# Recognizing the strands of a UPF0033 domain with a nanobody

A leucine sits at the end of a β-strand, just ahead of an acidic turn, in the UPF0033 domain-containing protein of a Gammaproteobacteria bacterium. This protein is the target, and the binder is a 121-residue nanobody. Nothing here rests on measurement: every structure and every effect on binding is predicted.

Target sequence: MVNKYLNATNLVCPLPLLKTKLSLSGLKSGEILEVTATDPTSWDDFASYAKISGNKLLNAVKLEDIFVYTIEKK

Starting nanobody: QVQLVESGGRLVQTGGSLRLSCAASGDTFSIVIMGWFRQAPGKEREFVAAIVWRSGLTYYADSVAGRFTISRDNAKNTVALQMNSLKPEDTAIYYCAAYVTLPDGSTREYWGQGTQVTVSS

This is the structural model for those sequences.
């Protein structure tokens, strides 16, 4: 169950993560954000962010240059 | 489990058009990305197009960009590939694929049987 979708395609570091933080700020605890990005640096950035922030990275899927992240708000 | 069935492959002339379809069944709520791949005789399987299941965002290989369009019908759990301006080098078996997340966070790939597309001179 996804509560919000963020299109972060064609954006480069640090914009995908910055927009993700903004989107998460509008969500309630336990709500789910799905983010799509095309910057490969997002793969490590989102993993690190989840560890530091306490938001859970439930899934990360990639195919070619498409990256899809599912994040649960703490 | 997800099951995928492709259809629509046939013989067409250079410059022609063809629409492929892929019907998904089973645990389709777990699908994250649907895609099309193709394999020509003597070549490795190559990526063609992908669609992010929930958001509808699309991505294309450079070799087909502007000629092929991937789309989905949410109500029918189907994905289509509209192929225009077909060339002999588009001749291949086209495979539908689904990229699925499991509850433990791991990813699984499911593949259809393939449908043959032949583009004659």
């Amino acid at each position: 169950m996804v509560n919000k979708y963020l299109n972060a395609t064609n954006l480069v570091c640090p914009l995908p993560l910055l927009k993700t933080k903004l989107s998460l700020s509008g969500l309630k605890s336990g709500e789910i954000l799905e983010v799509t990005a095309t910057d490969p640096t997002s793969w490590d950035d989102f993993a690190s962010y989840a560890k530091i922030s306490g938001n859970k990275l439930l899934n990360a899927v990639k195919l070619e240059d498409i990256f899809v992240y599912t994040i649960e708000k703490k | 489990q997800v099951q995928l069935v492709e259809s629509g492959g046939r013989l067409v002339q250079t410059g022609g058009s063809l629409r492929l379809s892929c019907a998904a069944s089973g645990d389709t709520f777990s699908i994250v990305i649907m895609g099309w791949f193709r394999q020509a005789p003597g070549k490795e399987r190559e990526f063609v197009a992908a669609i992010v299941w929930r958001s509808g965002l699309t991505y294309y290989a450079d070799s087909v960009a502007g000629r092929f369009t991937i789309s989905r019908d949410n109500a029918k759990n189907t994905v289509a590939l509209q192929m225009n301006s077909l060339k002999p080098e588009d001749t291949a078996i086209y495979y539908c694929a689904a990229y699925v997340t499991l509850p433990d966070g791991s990813t699984r790939e499911y593949w259809g049987q393939g449908t043959q597309v032949t583009v004659s001179s």

Residues are numbered sequentially along each chain, without an antibody numbering scheme. The leucine is target Leu63, initially met by binder Ile33, Phe37, Phe47 and Tyr99. Beside it, target Val61 and Val68 face CDR1, while CDR2 reaches toward Tyr5, Asn7 and Glu34. Each variant is built on, and compared with, the parent, meaning the best design up to that point.

## Val32Thr

With Val32Thr in place, the binder is predicted to underperform the parent. This CDR1 position rests against target Val61 and Val68 with either side chain. Threonine has nearly the shape of valine but trades a methyl for a hydroxyl, which is probably a poor match for these nonpolar neighbours. A new hydrogen bond from binder Thr101 to target Asn59 does not compensate, and valine stays.

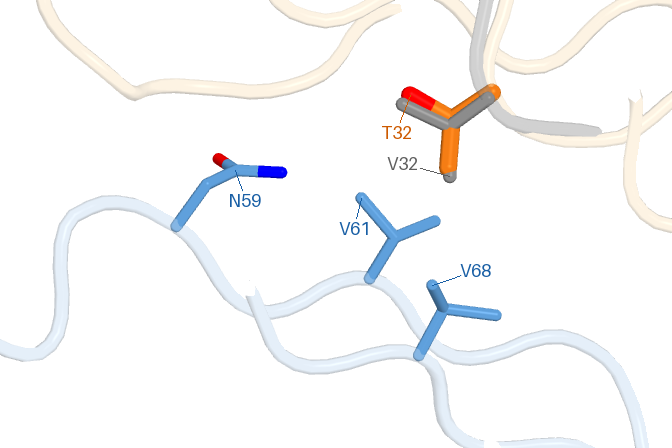
Val32Thr beside target Asn59, Val61 and Val68, with the old side chain gray, the new one orange and target residues blue. In every panel, a dashed line is a polar contact in that particular model; a bond that most other predictions lack is treated as absent in the text.

## Ala50Lys, Val52Ile and Gly105Arg

As a result of Ala50Lys, Val52Ile and Gly105Arg, much of the predicted affinity is lost. In the parent's CDR2, Ala50 grazes target Leu63 and Ile66, and Val52 meets Val68; Gly105 in CDR3 skims target Leu58 and Asn59. All the replacements are larger, and two are charged. The variant cannot be placed reliably on the target, so its contacts are unknown, and it is dropped.

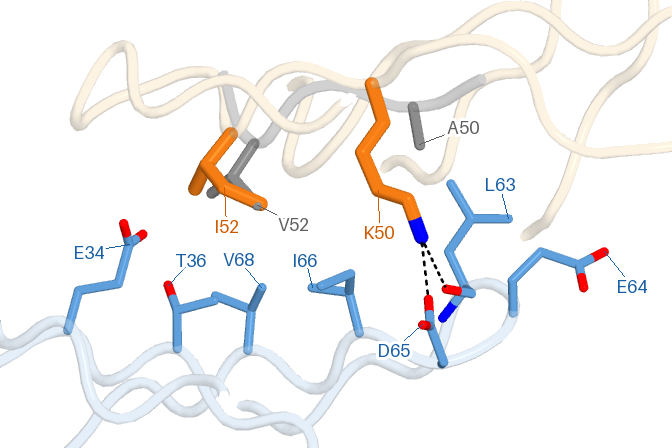
Val52Ile and Ala50Lys near target Leu63, Ile66 and Val68.

## Thr101Ala

Binding is modelled for Thr101Ala, which helps greatly. This CDR3 residue touches target Asn59 both before and after. Elsewhere, binder Ile33 gains target Lys62, and binder Tyr59 gains Thr38 while losing its hydrogen bond to Asp65. Removing a branched side chain may let the nanobody settle more closely, though the contacts alone hardly explain so large an effect. This variant becomes the parent.

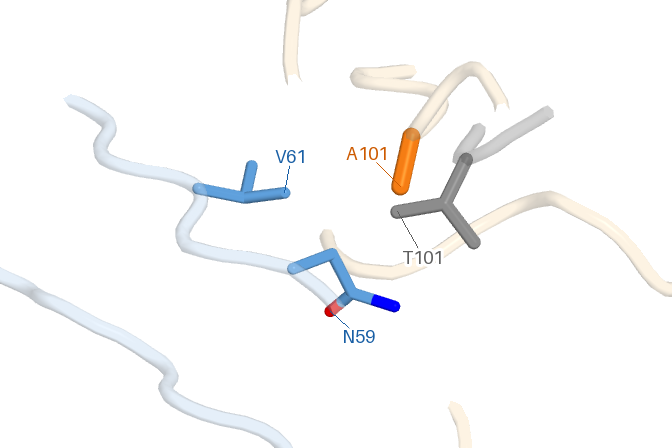
Thr101Ala beside target Asn59 and Val61.

## Met34Val and Tyr99Val

Predicted consequence of Met34Val and Tyr99Val: strengthened binding. In CDR3, Tyr99 meets only target Leu63, whereas Val99 meets Val61 as well. In CDR1, Met34 has no lasting contact and Val34 brushes Leu63, which framework Phe47 now leaves. A compact aliphatic side chain plausibly fits between Val61 and Leu63 better than a ring, but the changes share the credit. Both are carried forward.

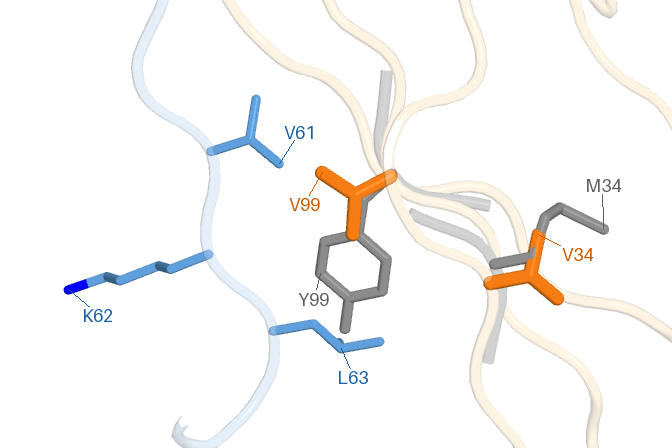
Tyr99Val and Met34Val near target Val61, Lys62 and Leu63.

## Ile33Val and Ala101Tyr

Ile33Val in the binder's CDR1, with Ala101Tyr in CDR3, weakens predicted binding. Ile33 spans target Val61, Lys62, Leu63 and Val68, but the shorter valine retains only Leu63. Tyr101 keeps the contact with target Asn59 and adds a hydrogen bond to the backbone of Leu58. Lost nonpolar coverage, renewed bulk at position 101, or both may outweigh that bond. Neither change is kept.

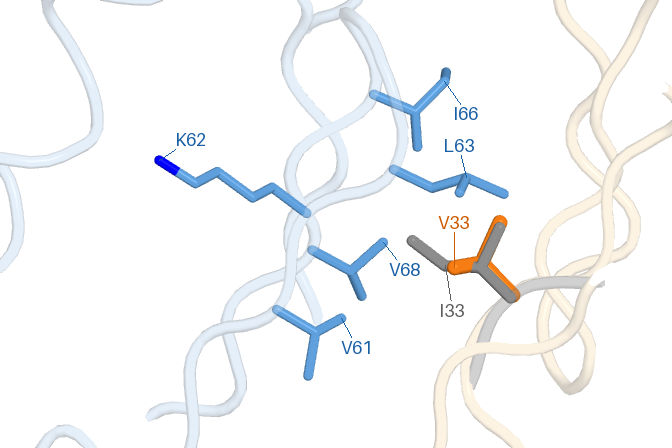
Ile33Val among target Val61, Lys62, Leu63, Ile66 and Val68.

## Val32Trp

With Val32Trp in place, the modelled binder falls far short of the parent. The indole keeps target Val61 and Val68 and extends to Asn59 and Thr70. Meanwhile binder Arg54 loses target Val2, Tyr59 loses Ile66, and Val99 loses Val61, suggesting that the ring props the surfaces apart. Together with the threonine result, this points to a position that needs both modest size and nonpolar character. Valine remains.

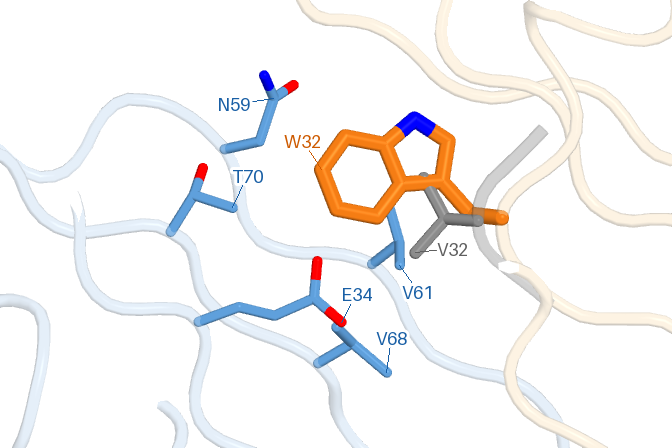
Val32Trp against target Asn59, Val61, Val68 and Thr70.

## Val34Leu, Gly35Glu and Arg54Thr

As a result of Val34Leu, Gly35Glu and Arg54Thr, computed affinity drops sharply. The parent's Val34 and Gly35 lie at the fringe of target Leu63, and its Arg54 lies along target Val2 and Tyr5. A carboxylate beside the leucine could be costly, as could shortening the arginine, but no dependable model of the complex emerges to test either idea. The parent stands.

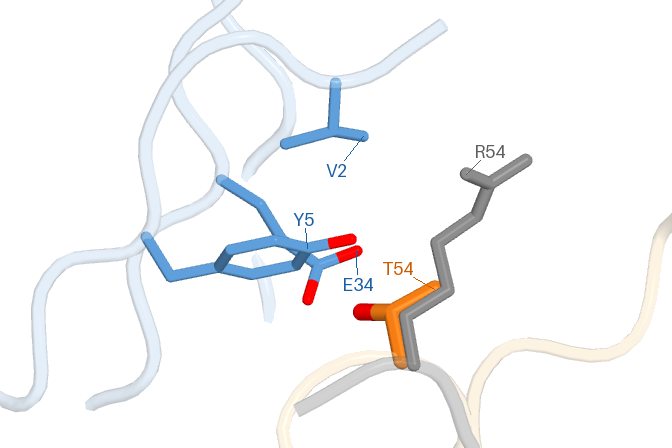
Arg54Thr near target Val2, Tyr5 and Glu34, with the variant laid onto the parent's pose.

## Val52Pro, Leu57Phe and Gly105Asp

Binding is modelled for Val52Pro, Leu57Phe and Gly105Asp, which together hurt it badly. Pro52 adds target Thr36 and Ile66 to the existing Val68 contact. Phe57 keeps target Asn7 but trades Thr36 for Tyr5 and Leu6, while Asp105 stays as peripheral as glycine. Binder Arg54, Tyr59 and Ala101 lose target Val2, Ile66 and Asn59, respectively. A reshaped CDR2 may disturb the wider fit, and the set is discarded.

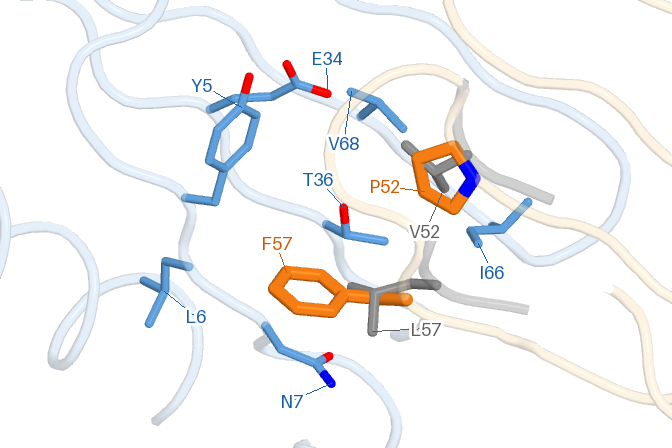
Leu57Phe and Val52Pro near target Tyr5, Leu6, Asn7, Thr36, Ile66 and Val68.

## Ala50Lys and Leu57Val

Predicted consequence of Ala50Lys and Leu57Val: greatly weakened binding. Lys50 presses against target Ile66 and hydrogen-bonds to the backbone of Leu63, but this brings a charge into largely nonpolar surroundings. Val57 only grazes target Asn7 and Thr36, which leucine contacts firmly, and binder Tyr59 loses Asp65. Either the confined charge or the shorter reach could be responsible. Neither change is retained.

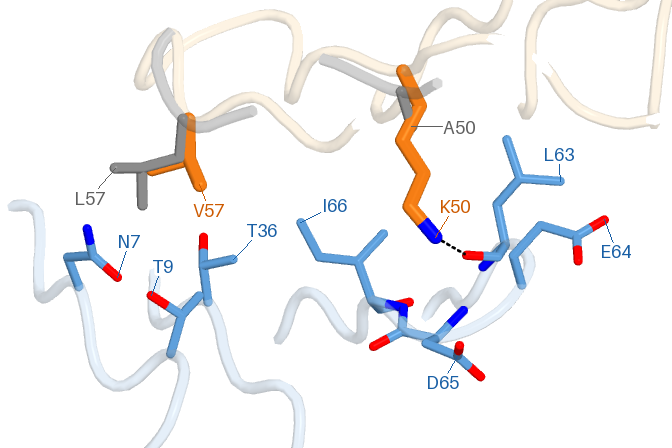
Ala50Lys and Leu57Val near target Asn7, Thr36, Leu63 and Ile66.

## Arg54Glu, Ser55Asn and Gly105Thr

Arg54Glu and Ser55Asn in CDR2, with Gly105Thr in CDR3, markedly weaken predicted binding. Glu54 keeps target Tyr5 but loses Val2. Asn55 exchanges serine's contact with Tyr5 for hydrogen bonds to target Glu34 and Thr36, and Thr105 remains marginal. Reversing the charge near target Glu34 is a plausible cause, although it is not tested alone. The parent is unchanged.

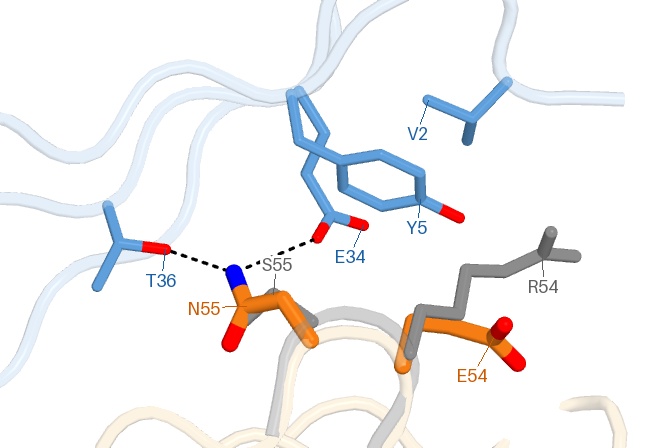
Arg54Glu and Ser55Asn beside target Val2, Tyr5, Glu34 and Thr36.

## Ser55Asp

With Ser55Asp in place, the binder is expected to do worse than the parent. Aspartate preserves the contact with target Tyr5 but sets its carboxylate close to that of target Glu34. Repulsion between the two is the likely penalty, so the neutral serine stays.

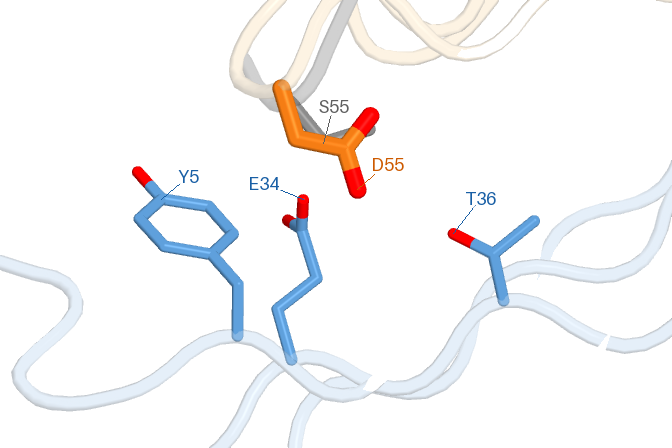
Ser55Asp beside target Tyr5, Glu34 and Thr36.

## Ala50Ile and Val52Ile

As a result of Ala50Ile and Val52Ile, predicted affinity is lost. Ile50 makes firm contact with target Leu63 and Ile66, which alanine only approaches, and Ile52 reaches Thr36 as well as Val68. Binder Tyr59 again parts from target Asp65. Since even nonpolar additions bring no benefit here, space beneath CDR2 may simply be limited. The smaller residues are kept.

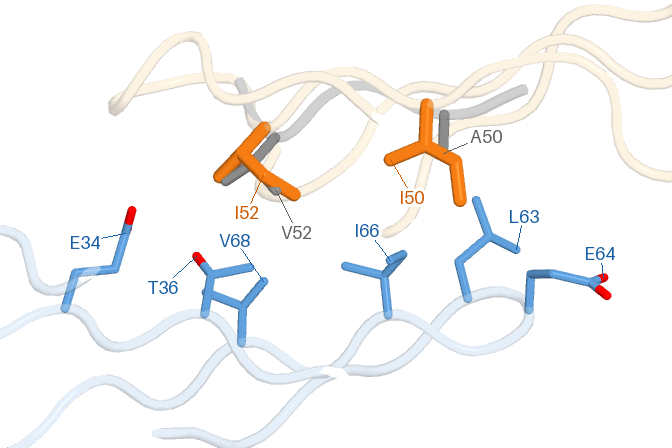
Val52Ile and Ala50Ile against target Thr36, Leu63, Ile66 and Val68.

## Ser55Trp

Binding is modelled for Ser55Trp, which hurts it severely. Serine touches only target Tyr5, whereas tryptophan spreads over Tyr5, Leu6 and Asn7. No contact is lost elsewhere, so the contacts leave the penalty unexplained; the large ring may be awkward to accommodate in this loop. Serine is retained.

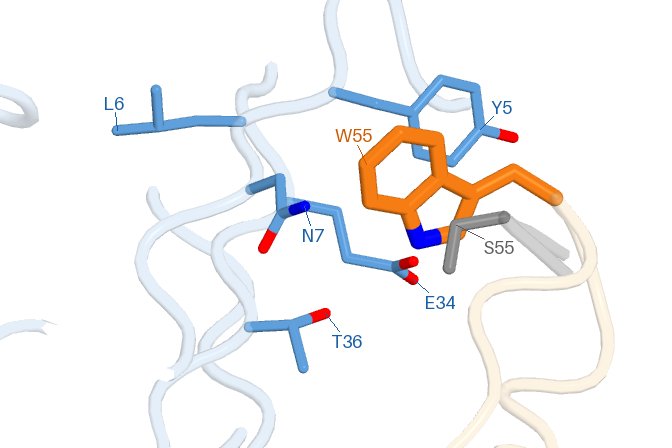
Ser55Trp along target Tyr5, Leu6 and Asn7.

## Trp53Arg, Thr107Ser and Glu109Lys

Predicted consequence of Trp53Arg, Thr107Ser and Glu109Lys: strengthened binding. CDR2 position 53 has no persistent target contact with either residue. In CDR3, Ser107 settles against target Val61, which threonine only skims, and Lys109 comes to the edge of Leu63, where glutamate has no lasting contact. The added positive charge may also suit a site bearing Glu34, Glu64 and Asp65. The contributions cannot be separated, and all three changes pass into the parent.

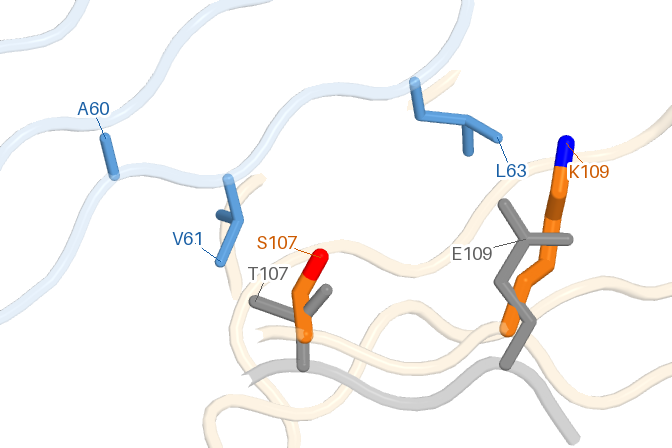
Thr107Ser and Glu109Lys near target Ala60, Val61 and Leu63.

## Val99Tyr and Ser106Gly

Val99Tyr and Ser106Gly, both in the binder's CDR3, strongly weaken predicted binding. The restored tyrosine meets target Lys62 and Leu63 but gives up Val61, as does binder Ser107. Binder Phe47 and Ala50 gain Leu63, to no net benefit. This fits the earlier suggestion that valine suits position 99, although Gly106, which like serine stays clear of the target, could also loosen the loop. Both changes are dropped.

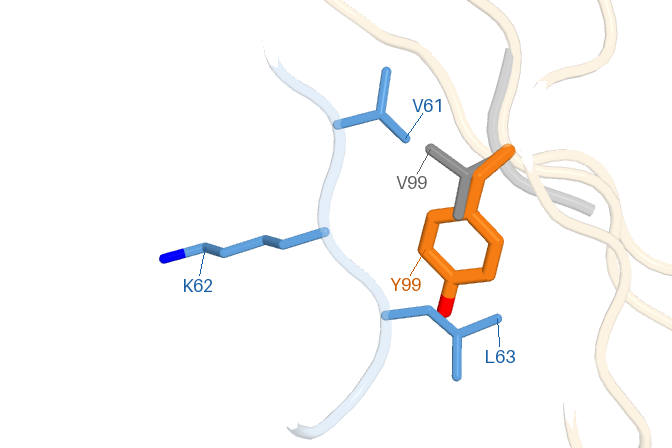
Val99Tyr beside target Val61, Lys62 and Leu63.

## Gly35Leu

With Gly35Leu in place, the binder is predicted to fall well below the parent. Leucine contacts target Leu63 directly, where glycine merely borders it, but binder Ile33 loses both Lys62 and Leu63. New contacts from binder Phe37 to target Glu64 and from Arg54 to Glu34 do not make up for this. The added side chain seems to fill room that Leu63 needs, and glycine stays.

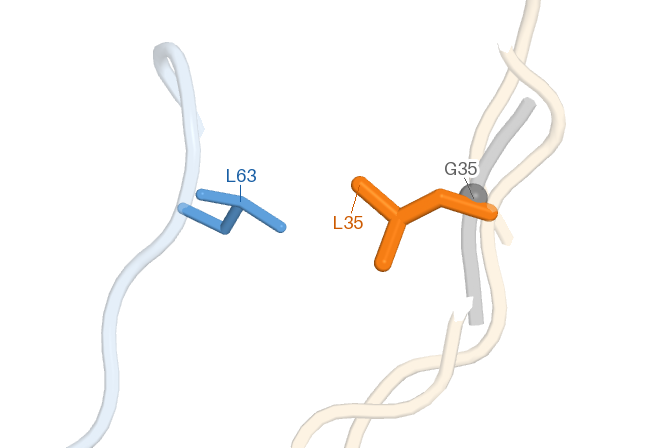
Gly35Leu beside target Leu63.

## What the target asks of a binder

The best design overall carries Met34Val, Trp53Arg, Tyr99Val, Thr101Ala, Thr107Ser and Glu109Lys. It is predicted to bind far better than the starting nanobody, and its interface is modelled with confidence.

Final nanobody: QVQLVESGGRLVQTGGSLRLSCAASGDTFSIVIVGWFRQAPGKEREFVAAIVRRSGLTYYADSVAGRFTISRDNAKNTVALQMNSLKPEDTAIYYCAAVVALPDGSSRKYWGQGTQVTVSS

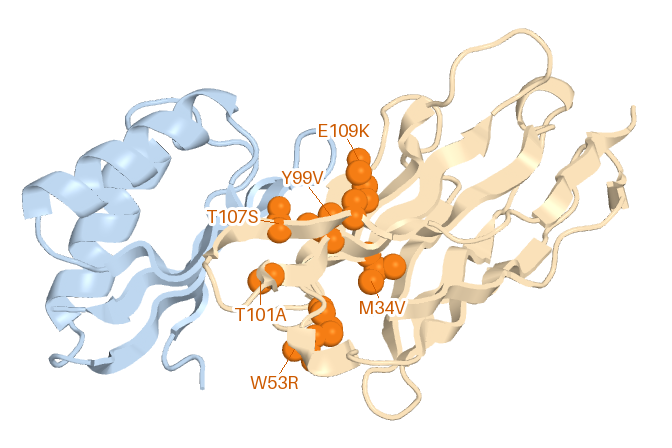
The whole final complex, with the target pale blue, the binder pale orange and side chains that differ from the start as orange spheres.

The predictions favor close aliphatic coverage of target Val61, Leu63, Ile66 and Val68. Binder Ile33 spans this patch, supported by valines at 32, 52 and 99, with Phe37 against Leu63 and Ser107 against Val61. Small residues are preferred nearby: glycine at 35, alanine at 101 and, judging from combined changes, alanine at 50.

At the polar rim, the favored binder keeps Arg54, which lies along target Val2 and Tyr5 and forms a salt bridge with Glu34 in the final model. A small, neutral Ser55 sits beside Tyr5, Leu57 covers Asn7 and Thr36, and Tyr59 meets Thr38, Asp65 and Ile66.

The predictions disfavor a hydroxyl at binder position 32, negative charge near target Glu34, and bulky side chains at binder positions 32, 35 and 55. Extra contacts or hydrogen bonds are a poor guide on this surface, especially when they come at the expense of the existing fit around Val61 and Leu63.